# Pyruvate-formate lyase-activating enzyme: what does it want from a minibinder?

The target is pyruvate-formate lyase-activating enzyme from Paenibacillus, possibly a single domain of it.

Target sequence: MSELIPFIELAKFLSRYPKQPVEHFAGKYKHIRFNWIAYANGDIDSSTLICALDGVHMEERRVFIAQVIYRIIEGENALERLLRAAFSCD

Starting binder sequence: MSKRIKKILIKIIKVQIKNVSGFIDYAAKQMKNAGSKNAPFSLKELKAFYSFFVKAKEKLESWLKMVEAA

The two are predicted to dock like this:
């Protein structure tokens, strides 16, 4: 748990800006940006996204995993809201 | 709930389970490299990621069962 805190805080900090950290890779790591967009659209799975990390610098991999964690948390929150609405609707 | 909404929710949950499973595999695989030269994550960090991803998957599986039973 405590080991997650720095990554969650990094992701929260980055989410307060209009551009995501993946967009900051655009000049240097265009394949990461492209694969992240494809992943977000459901065109590729997590395994394919992970493979795109080959050759990415260690610090960028740490930023990347922080974004994955944050996206999972936000996705769970959104799904929970949908489920509450779906079971309440009648 | 409506059959259409149930179908959509099942699809969404299954996609998320597949994606989290991929990150579980990634964390497990990276543990082999923990502590080696140029490893991006420590073993402690990877264990925390693994636990986080497993818990996320367990929650999604519980939600899937609930929706399927609805």
């Amino acid at each position: 748990m405590s080991e997650l805190i720095p990554f969650i805080e990094l992701a929260k900090f980055l989410s307060r800006y209009p551009k995501q950290p993946v967009e900051h890779f655009a000049g240097k790591y265009k394949h990461i940006r492209f694969n992240w967009i494809a992943y977000a659209n459901g065109d590729i799975d997590s395994s394919t996204l992970i493979c795109a990390l080959d050759g990415v610098h260690m610090e960028e991999r740490r930023v990347f995993i922080a974004q994955v964690i944050y996206r999972i948390i936000e996705g769970e929150n959104a799904l929970e809201r949908l489920l509450r609405a779906a079971f309440s609707c009648d | 709930m409506s059959k259409r909404i149930k179908k959509i929710l099942i699809k969404i949950i299954k996609v998320q389970i597949k994606n989290v499973s991929g990150f579980i595999d990634y964390a497990a695989k990276q543990m082999k490299n923990a502590g080696s030269k140029n490893a991006p994550f420590s073993l402690k960090e990877l264990k925390a990621f693994y636990s986080f991803f497993v818990k996320a998957k367990e929650k999604l599986e519980s939600w899937l069962k609930m929706v399927e039973a609805a």

Structures and outcomes here are computed, not measured: every effect reported rests on how a structure prediction model scores the interface.

## 1. F23H + F53H + A56L

Would F23H + F53H + A56L tighten or loosen the grip on the target?

Result: Loosen it, by a large predicted margin; the starting design stays the best so far. In the binder's first helix, F23 lies against the target's Y39, S46, I50 and V68. In its second helix, F53 covers V68, I69 and I72, while A56 only grazes I72 and E76. The variant has no reliable modelled pose, so its new contacts can't be read. Histidine is more polar than phenylalanine, which probably suits this greasy surface less, but the three swaps aren't separated.

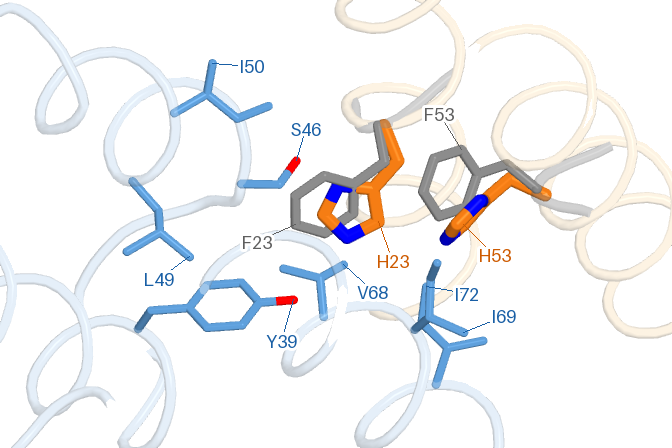
Binder swaps F23H and F53H, old side chains gray and new ones orange, near the target's Y39, I50, V68, I69 and I72 in blue. In every panel, a dashed line is a polar contact in that particular model; the discussion ignores those that don't recur across predictions.

## 2. E45V + F49Y

Does the E45V + F49Y variant bind the target less well than the best design so far?

Result: No, about as well, by prediction; the best design so far is unchanged. Both positions are in helix 2. E45 pairs with the target's R62 and touches F7, but sits near E3, a like charge. V45 gives all that up and rests on F13. Y49 keeps I65 and I69 but loses L4 and F7. Losing both a favourable and an unfavourable charge contact may partly balance out.

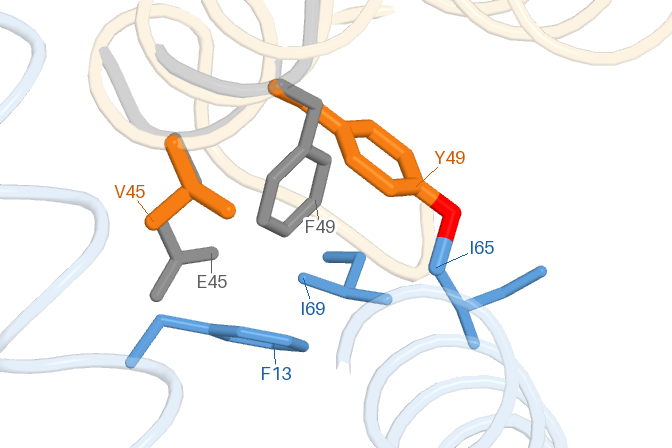
Binder swaps F49Y and E45V beside the target's F13, I65 and I69.

## 3. E45K + F52V

How would binding shift, if at all, with the E45K + F52V variant?

Result: It shifts sharply downward in the prediction, and the variant is dropped. E45 has its salt bridge to the target's R62; F52, further along helix 2, covers L4, I69, I72 and I73. No dependable pose emerges for the variant. Lysine would bring a positive charge towards positive R62, a plausible problem, though the smaller valine arrives at the same time and the two can't be told apart.

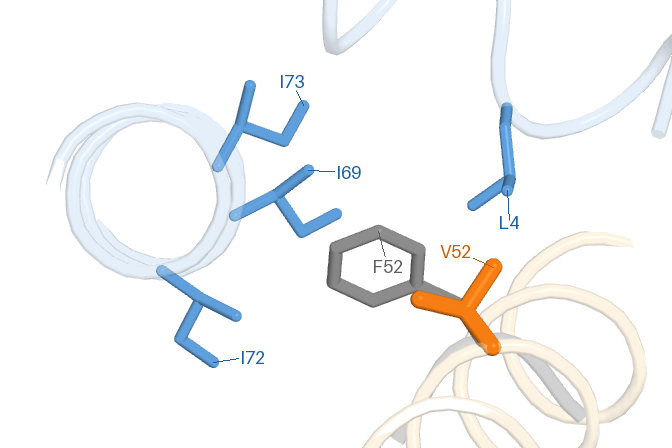
Binder swap F52V near the target's L4, I69, I72 and I73.

## 4. L9A + Y26L + K59R

L9A + Y26L + K59R: keep or toss, binding-wise?

Result: Toss; predicted binding worsens by a lot. L9 and Y26 are in helix 1, K59 in helix 2. A9 only grazes the target's L83, where L9 sat firmly. L26 still reaches I50, and R59 gains a salt bridge with E76. Elsewhere, V67 picks up L83 while F53 loses I69. Alanine's small size may leave L83 poorly covered, and the new salt bridge doesn't rescue the variant.

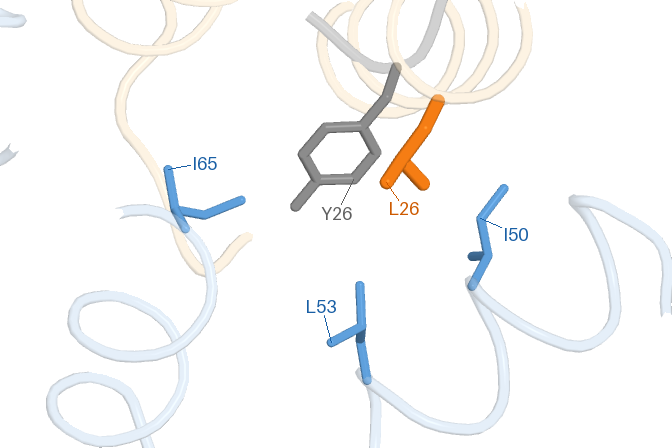
Binder swap Y26L near the target's I50, L53 and I65.

## 5. V15R + Q16K + N38D

What verdict would you give V15R + Q16K + N38D for binding the target?

Result: Favourable; predicted binding goes up, and this variant becomes the best design so far. In helix 1, V15 has no steady contact, and R15 now grazes the target's G42. Q16 only brushes G75 and L79, whereas K16 settles on L79. In the loop between the helices, residue 38 grazes M58 before and after. Lysine's longer carbon chain may help cover L79, but the gain belongs to the trio.

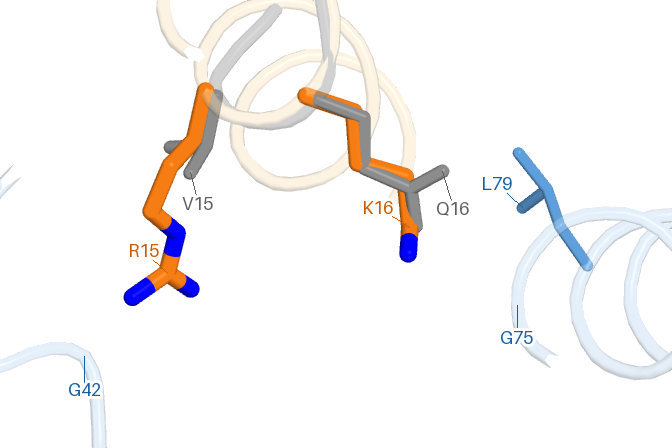
Binder swaps Q16K and V15R near the target's G42, G75 and L79.

## 6. K16L + P40E + W63M

Is K16L + P40E + W63M likely to make the binder stickier toward the target?

Result: No, likely far less sticky; the best design so far stands. K16 lies on the target's L79. P40, in the loop, touches M58 and R61, and its backbone hydrogen-bonds to R62. W63, in helix 2, spreads over E76, L79, E80 and L83. The variant's pose is too uncertain to read. Methionine lacks tryptophan's broad aromatic surface, which may matter here, but the swaps remain entangled.

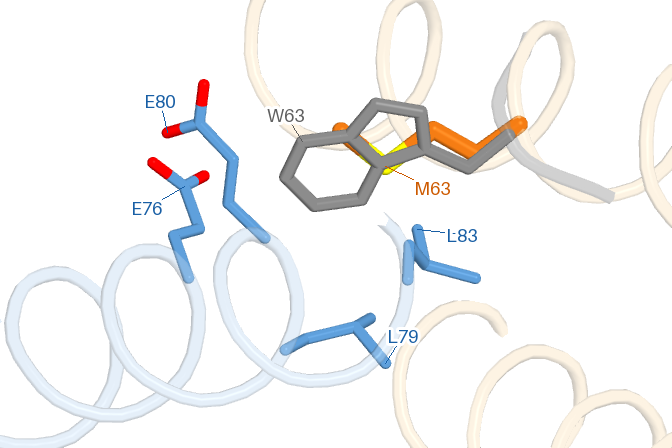
Binder swap W63M near the target's E76, L79, E80 and L83.

## 7. K16Q + E45R

Would K16Q + E45R tighten or loosen the grip on the target?

Result: Loosen it, with a large predicted drop, so neither swap is carried forward. Q16 merely grazes the target's G75, E76 and L79, where K16 had a firm hold on L79. R45 still touches F7 and forms a salt bridge with E3, but the one with R62 is gone. Arginine near R62 puts like charges in the same neighbourhood, a likely cost that the E3 pairing doesn't visibly repay.

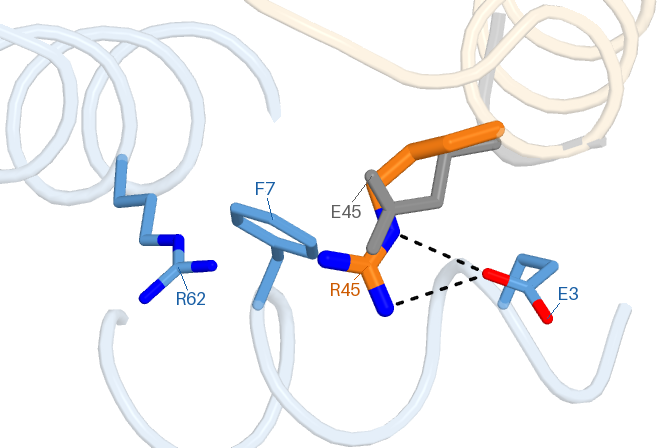
Binder swap E45R near the target's E3, F7 and R62.

## 8. F23M + F41E + W63F

Does the F23M + F41E + W63F variant bind the target less well than the best design so far?

Result: Yes, far less well, by prediction, and it is set aside. F23 covers the target's Y39, S46, I50 and V68; W63 covers E76, L79, E80 and L83. F41, in the loop, lies on F7, R61, R62 and I65. No trustworthy pose survives. A charged glutamate is probably a poor match for F7 and I65, even with two arginines nearby, but three swaps share the blame.

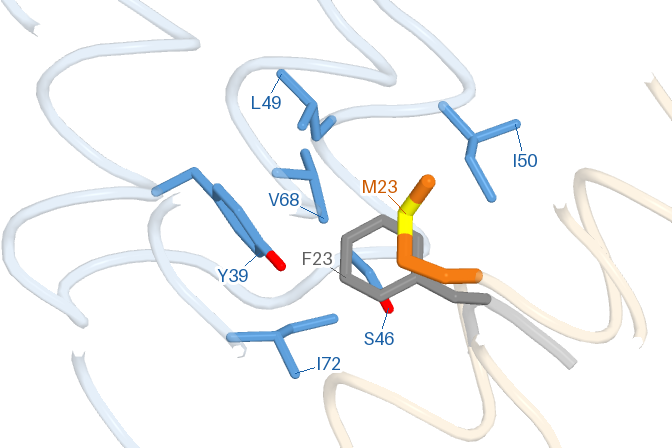
Binder swap F23M near the target's Y39, S46, I50, V68 and I72.

## 9. L9W + E45D + A70L

How does binding move, if it moves, with the L9W + E45D + A70L variant?

Result: It moves steeply downward in the prediction; the best design so far holds. L9 sits on the target's L82 and L83, E45 pairs with R62 and touches E3 and F7, and A70, at the binder's tail end, rests on F87. The model gives no clear pose for the variant. Tryptophan is much bulkier than leucine and may not fit, but the contacts can't confirm that or single out one swap.

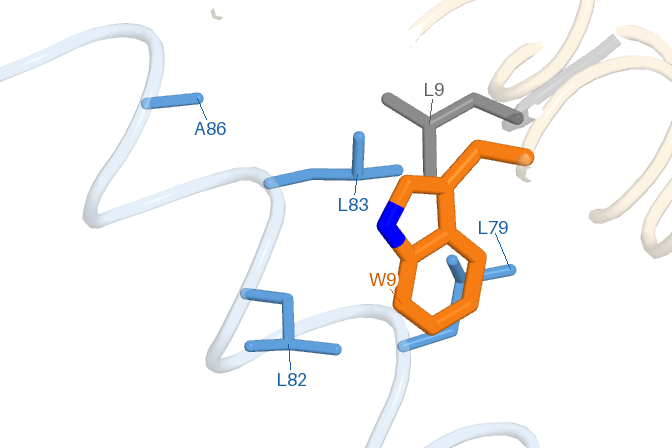
Binder swap L9W near the target's L79, L82, L83 and A86.

## 10. N19H + F23L + Y26H

N19H + F23L + Y26H: keep or toss?

Result: Toss; predicted binding worsens. All three sit in helix 1. N19 hydrogen-bonds to the target's S46 through both its backbone and its side chain, and H19 keeps no steady contact at all. L23 retains I50 and V68 but loses Y39 and S46. H26 holds I50 and loses L53. In helix 2, F53 also lets go of I65 and I69. The lost hydrogen bonds are a likely part of the cost.

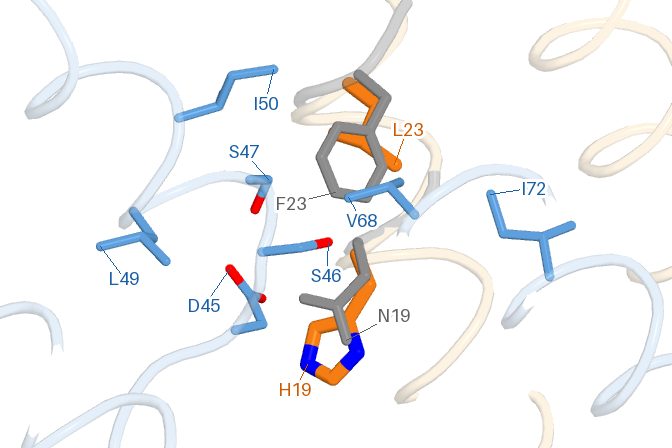
Binder swaps F23L and N19H near the target's D45, S46, I50 and V68.

## 11. F23Q + Y26M

What is your verdict on F23Q + Y26M for binding the target?

Result: Unfavourable; predicted binding goes down, and the variant is not kept. Q23 holds only the target's V68. M26 has no steady contact, where Y26 had I50 and L53. Nearby, K18 loses its salt bridge with D45 and N19 loses both hydrogen bonds to S46. Glutamine is polar, so it probably suits the greasy I50 and V68 less well than phenylalanine does.

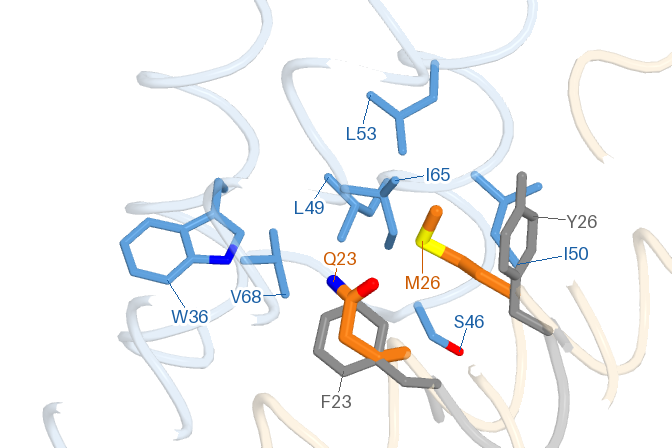
Binder swaps F23Q and Y26M near the target's S46, I50, L53, I65 and V68.

## 12. F23L + Y26L + P40Q

Is F23L + Y26L + P40Q likely to make the binder stickier toward the target?

Result: No, likely less sticky, so the best design so far remains. L23 keeps only the target's V68, and L26 keeps I50 but not L53. Q40 stays on R61 yet loses M58 and the backbone hydrogen bond to R62. K18 and N19 again lose their polar links to D45 and S46. Fewer contacts all round fit a weaker prediction, without showing which swap does the damage.

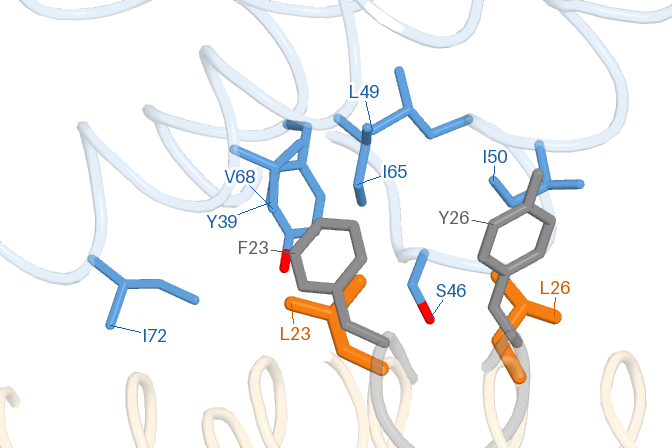
Binder swaps F23L and Y26L near the target's Y39, S46, I50, I65 and V68.

## 13. F23L + L60H

Would F23L + L60H tighten or loosen the grip on the target?

Result: Tighten it, by prediction; this variant becomes the best design so far. L23 gives up the target's Y39 but keeps S46, I50 and V68. In helix 2, L60 only grazed L79, while H60 rests on E76. Polar histidine plausibly suits that acidic neighbour better than leucine. There are losses too: K18 drops its salt bridge with D45, and Y26 drops L53. The contacts don't settle which swap helps.

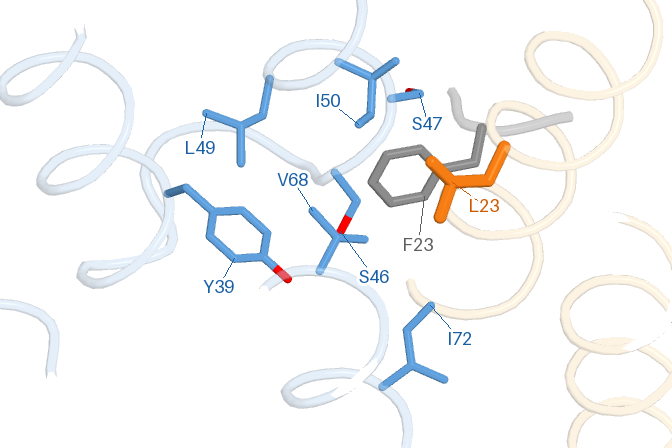
Binder swap F23L near the target's Y39, S46, I50 and V68.

## 14. G22D + L46A + F49I

Does the G22D + L46A + F49I variant bind the target less well than the best design so far?

Result: No, it binds better, by prediction, and takes over as the best design so far. I49 loses the target's L10 but keeps F13, I65 and I69, where a greasy side chain seems at home. In helix 1, D22 only grazes S46, S47 and I50. Position 46, in helix 2, has no steady contact either way. K18 regains its salt bridge with D45, and Y26 gains I65. Credit stays shared.

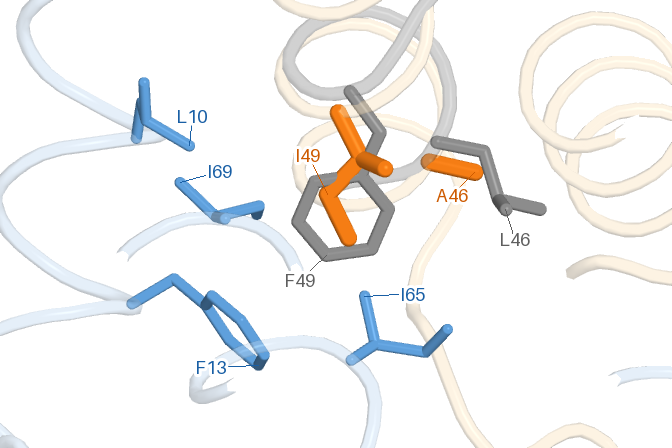
Binder swaps F49I and L46A near the target's L10, F13, I65 and I69.

## 15. D38E + A48N

In which direction, if any, does binding shift with the D38E + A48N variant?

Result: It shifts downward in the prediction, so the swaps are not carried forward. Residue 38 grazes the target's M58 with either side chain. A48, in helix 2, nestles against P6, E9 and L10, and N48 only grazes all three. Asparagine is larger and more polar than alanine, which may disturb a close fit.

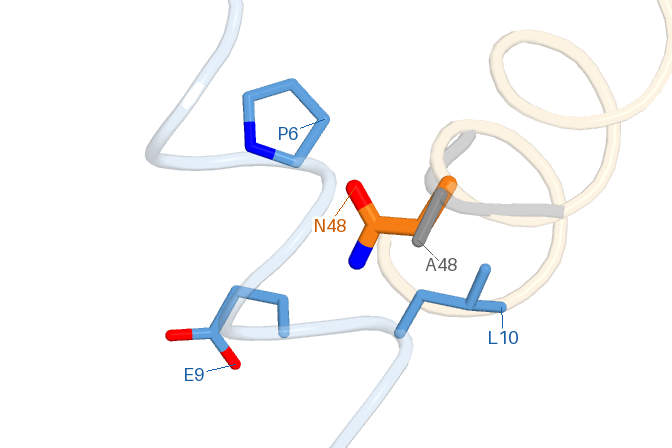
Binder swap A48N near the target's P6, E9 and L10.

## 16. F52Y + H60R + A70Q

F52Y + H60R + A70Q: keep or toss, for binding?

Result: Toss; predicted binding worsens greatly. Y52 keeps the target's L10 but loses I69, I72 and I73. R60 stays on E76 and adds a salt bridge, while Q70 still rests on F87. K59 no longer lies against E76. Tyrosine's added hydroxyl is probably unwelcome among those isoleucines, though the swaps were not tested apart.

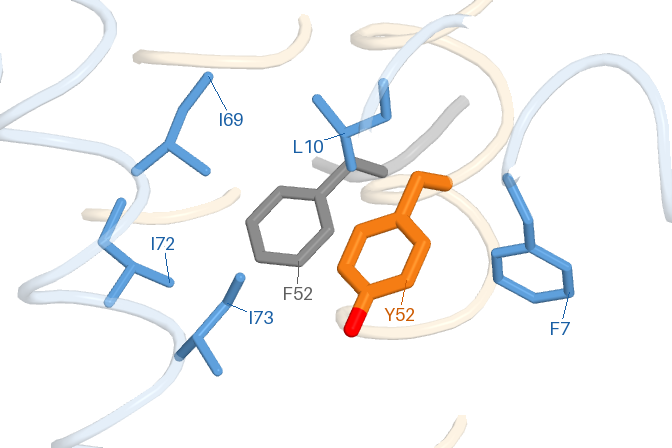
Binder swap F52Y near the target's L10, I69, I72 and I73.

## The design that stands at the end

The variant from trial 14 is the overall best, predicted to bind far better than the starting design.

Final binder sequence: MSKRIKKILIKIIKRKIKNVSDLIDYAAKQMKNAGSKDAPFSLKEAKAIYSFFVKAKEKHESWLKMVEAA

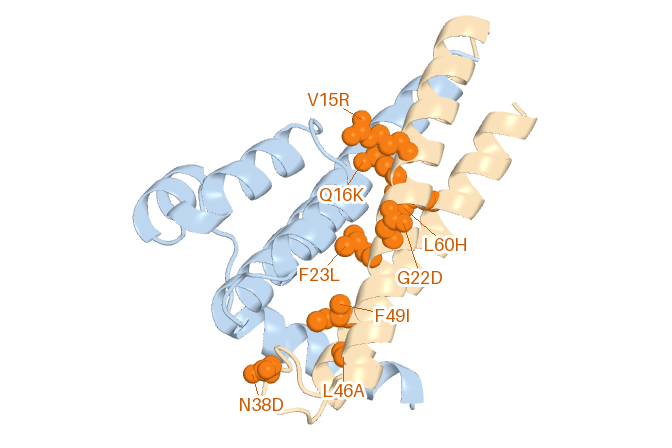
The whole final complex, target pale blue and binder pale orange, with side chains that differ from the start as orange spheres.

## What this target wants from a binder

The predictions favor a greasy core. At binder positions 52 and 53, phenylalanine covers the target's I69 and I72, and every variant that changes either one falls far behind. Position 49 is more flexible: tyrosine appears in a neutral variant, isoleucine in an improved one. Position 23 accepts leucine in the best design, but leucine also appears in weaker variants, so its neighbours matter. Keeping Y26 looks prudent, since its replacements appear only in losing combinations.

At the edges, keep L9 on L82 and L83, W63 across E76 to L83, F41 near F13 and I65, and small A48 beside P6 and L10. K16 is favored over L79.

For polar contacts, keep N19 on S46, K18 near D45, and E45 opposite R62. Avoid a positive charge at 45: both variants carrying one do far worse, though each has a second swap. Near E76, K59 and H60 work in the final design, but an extra salt bridge there doesn't guarantee a gain.

Most of these swaps were tested in company, so treat each lesson as a lead, not a proof.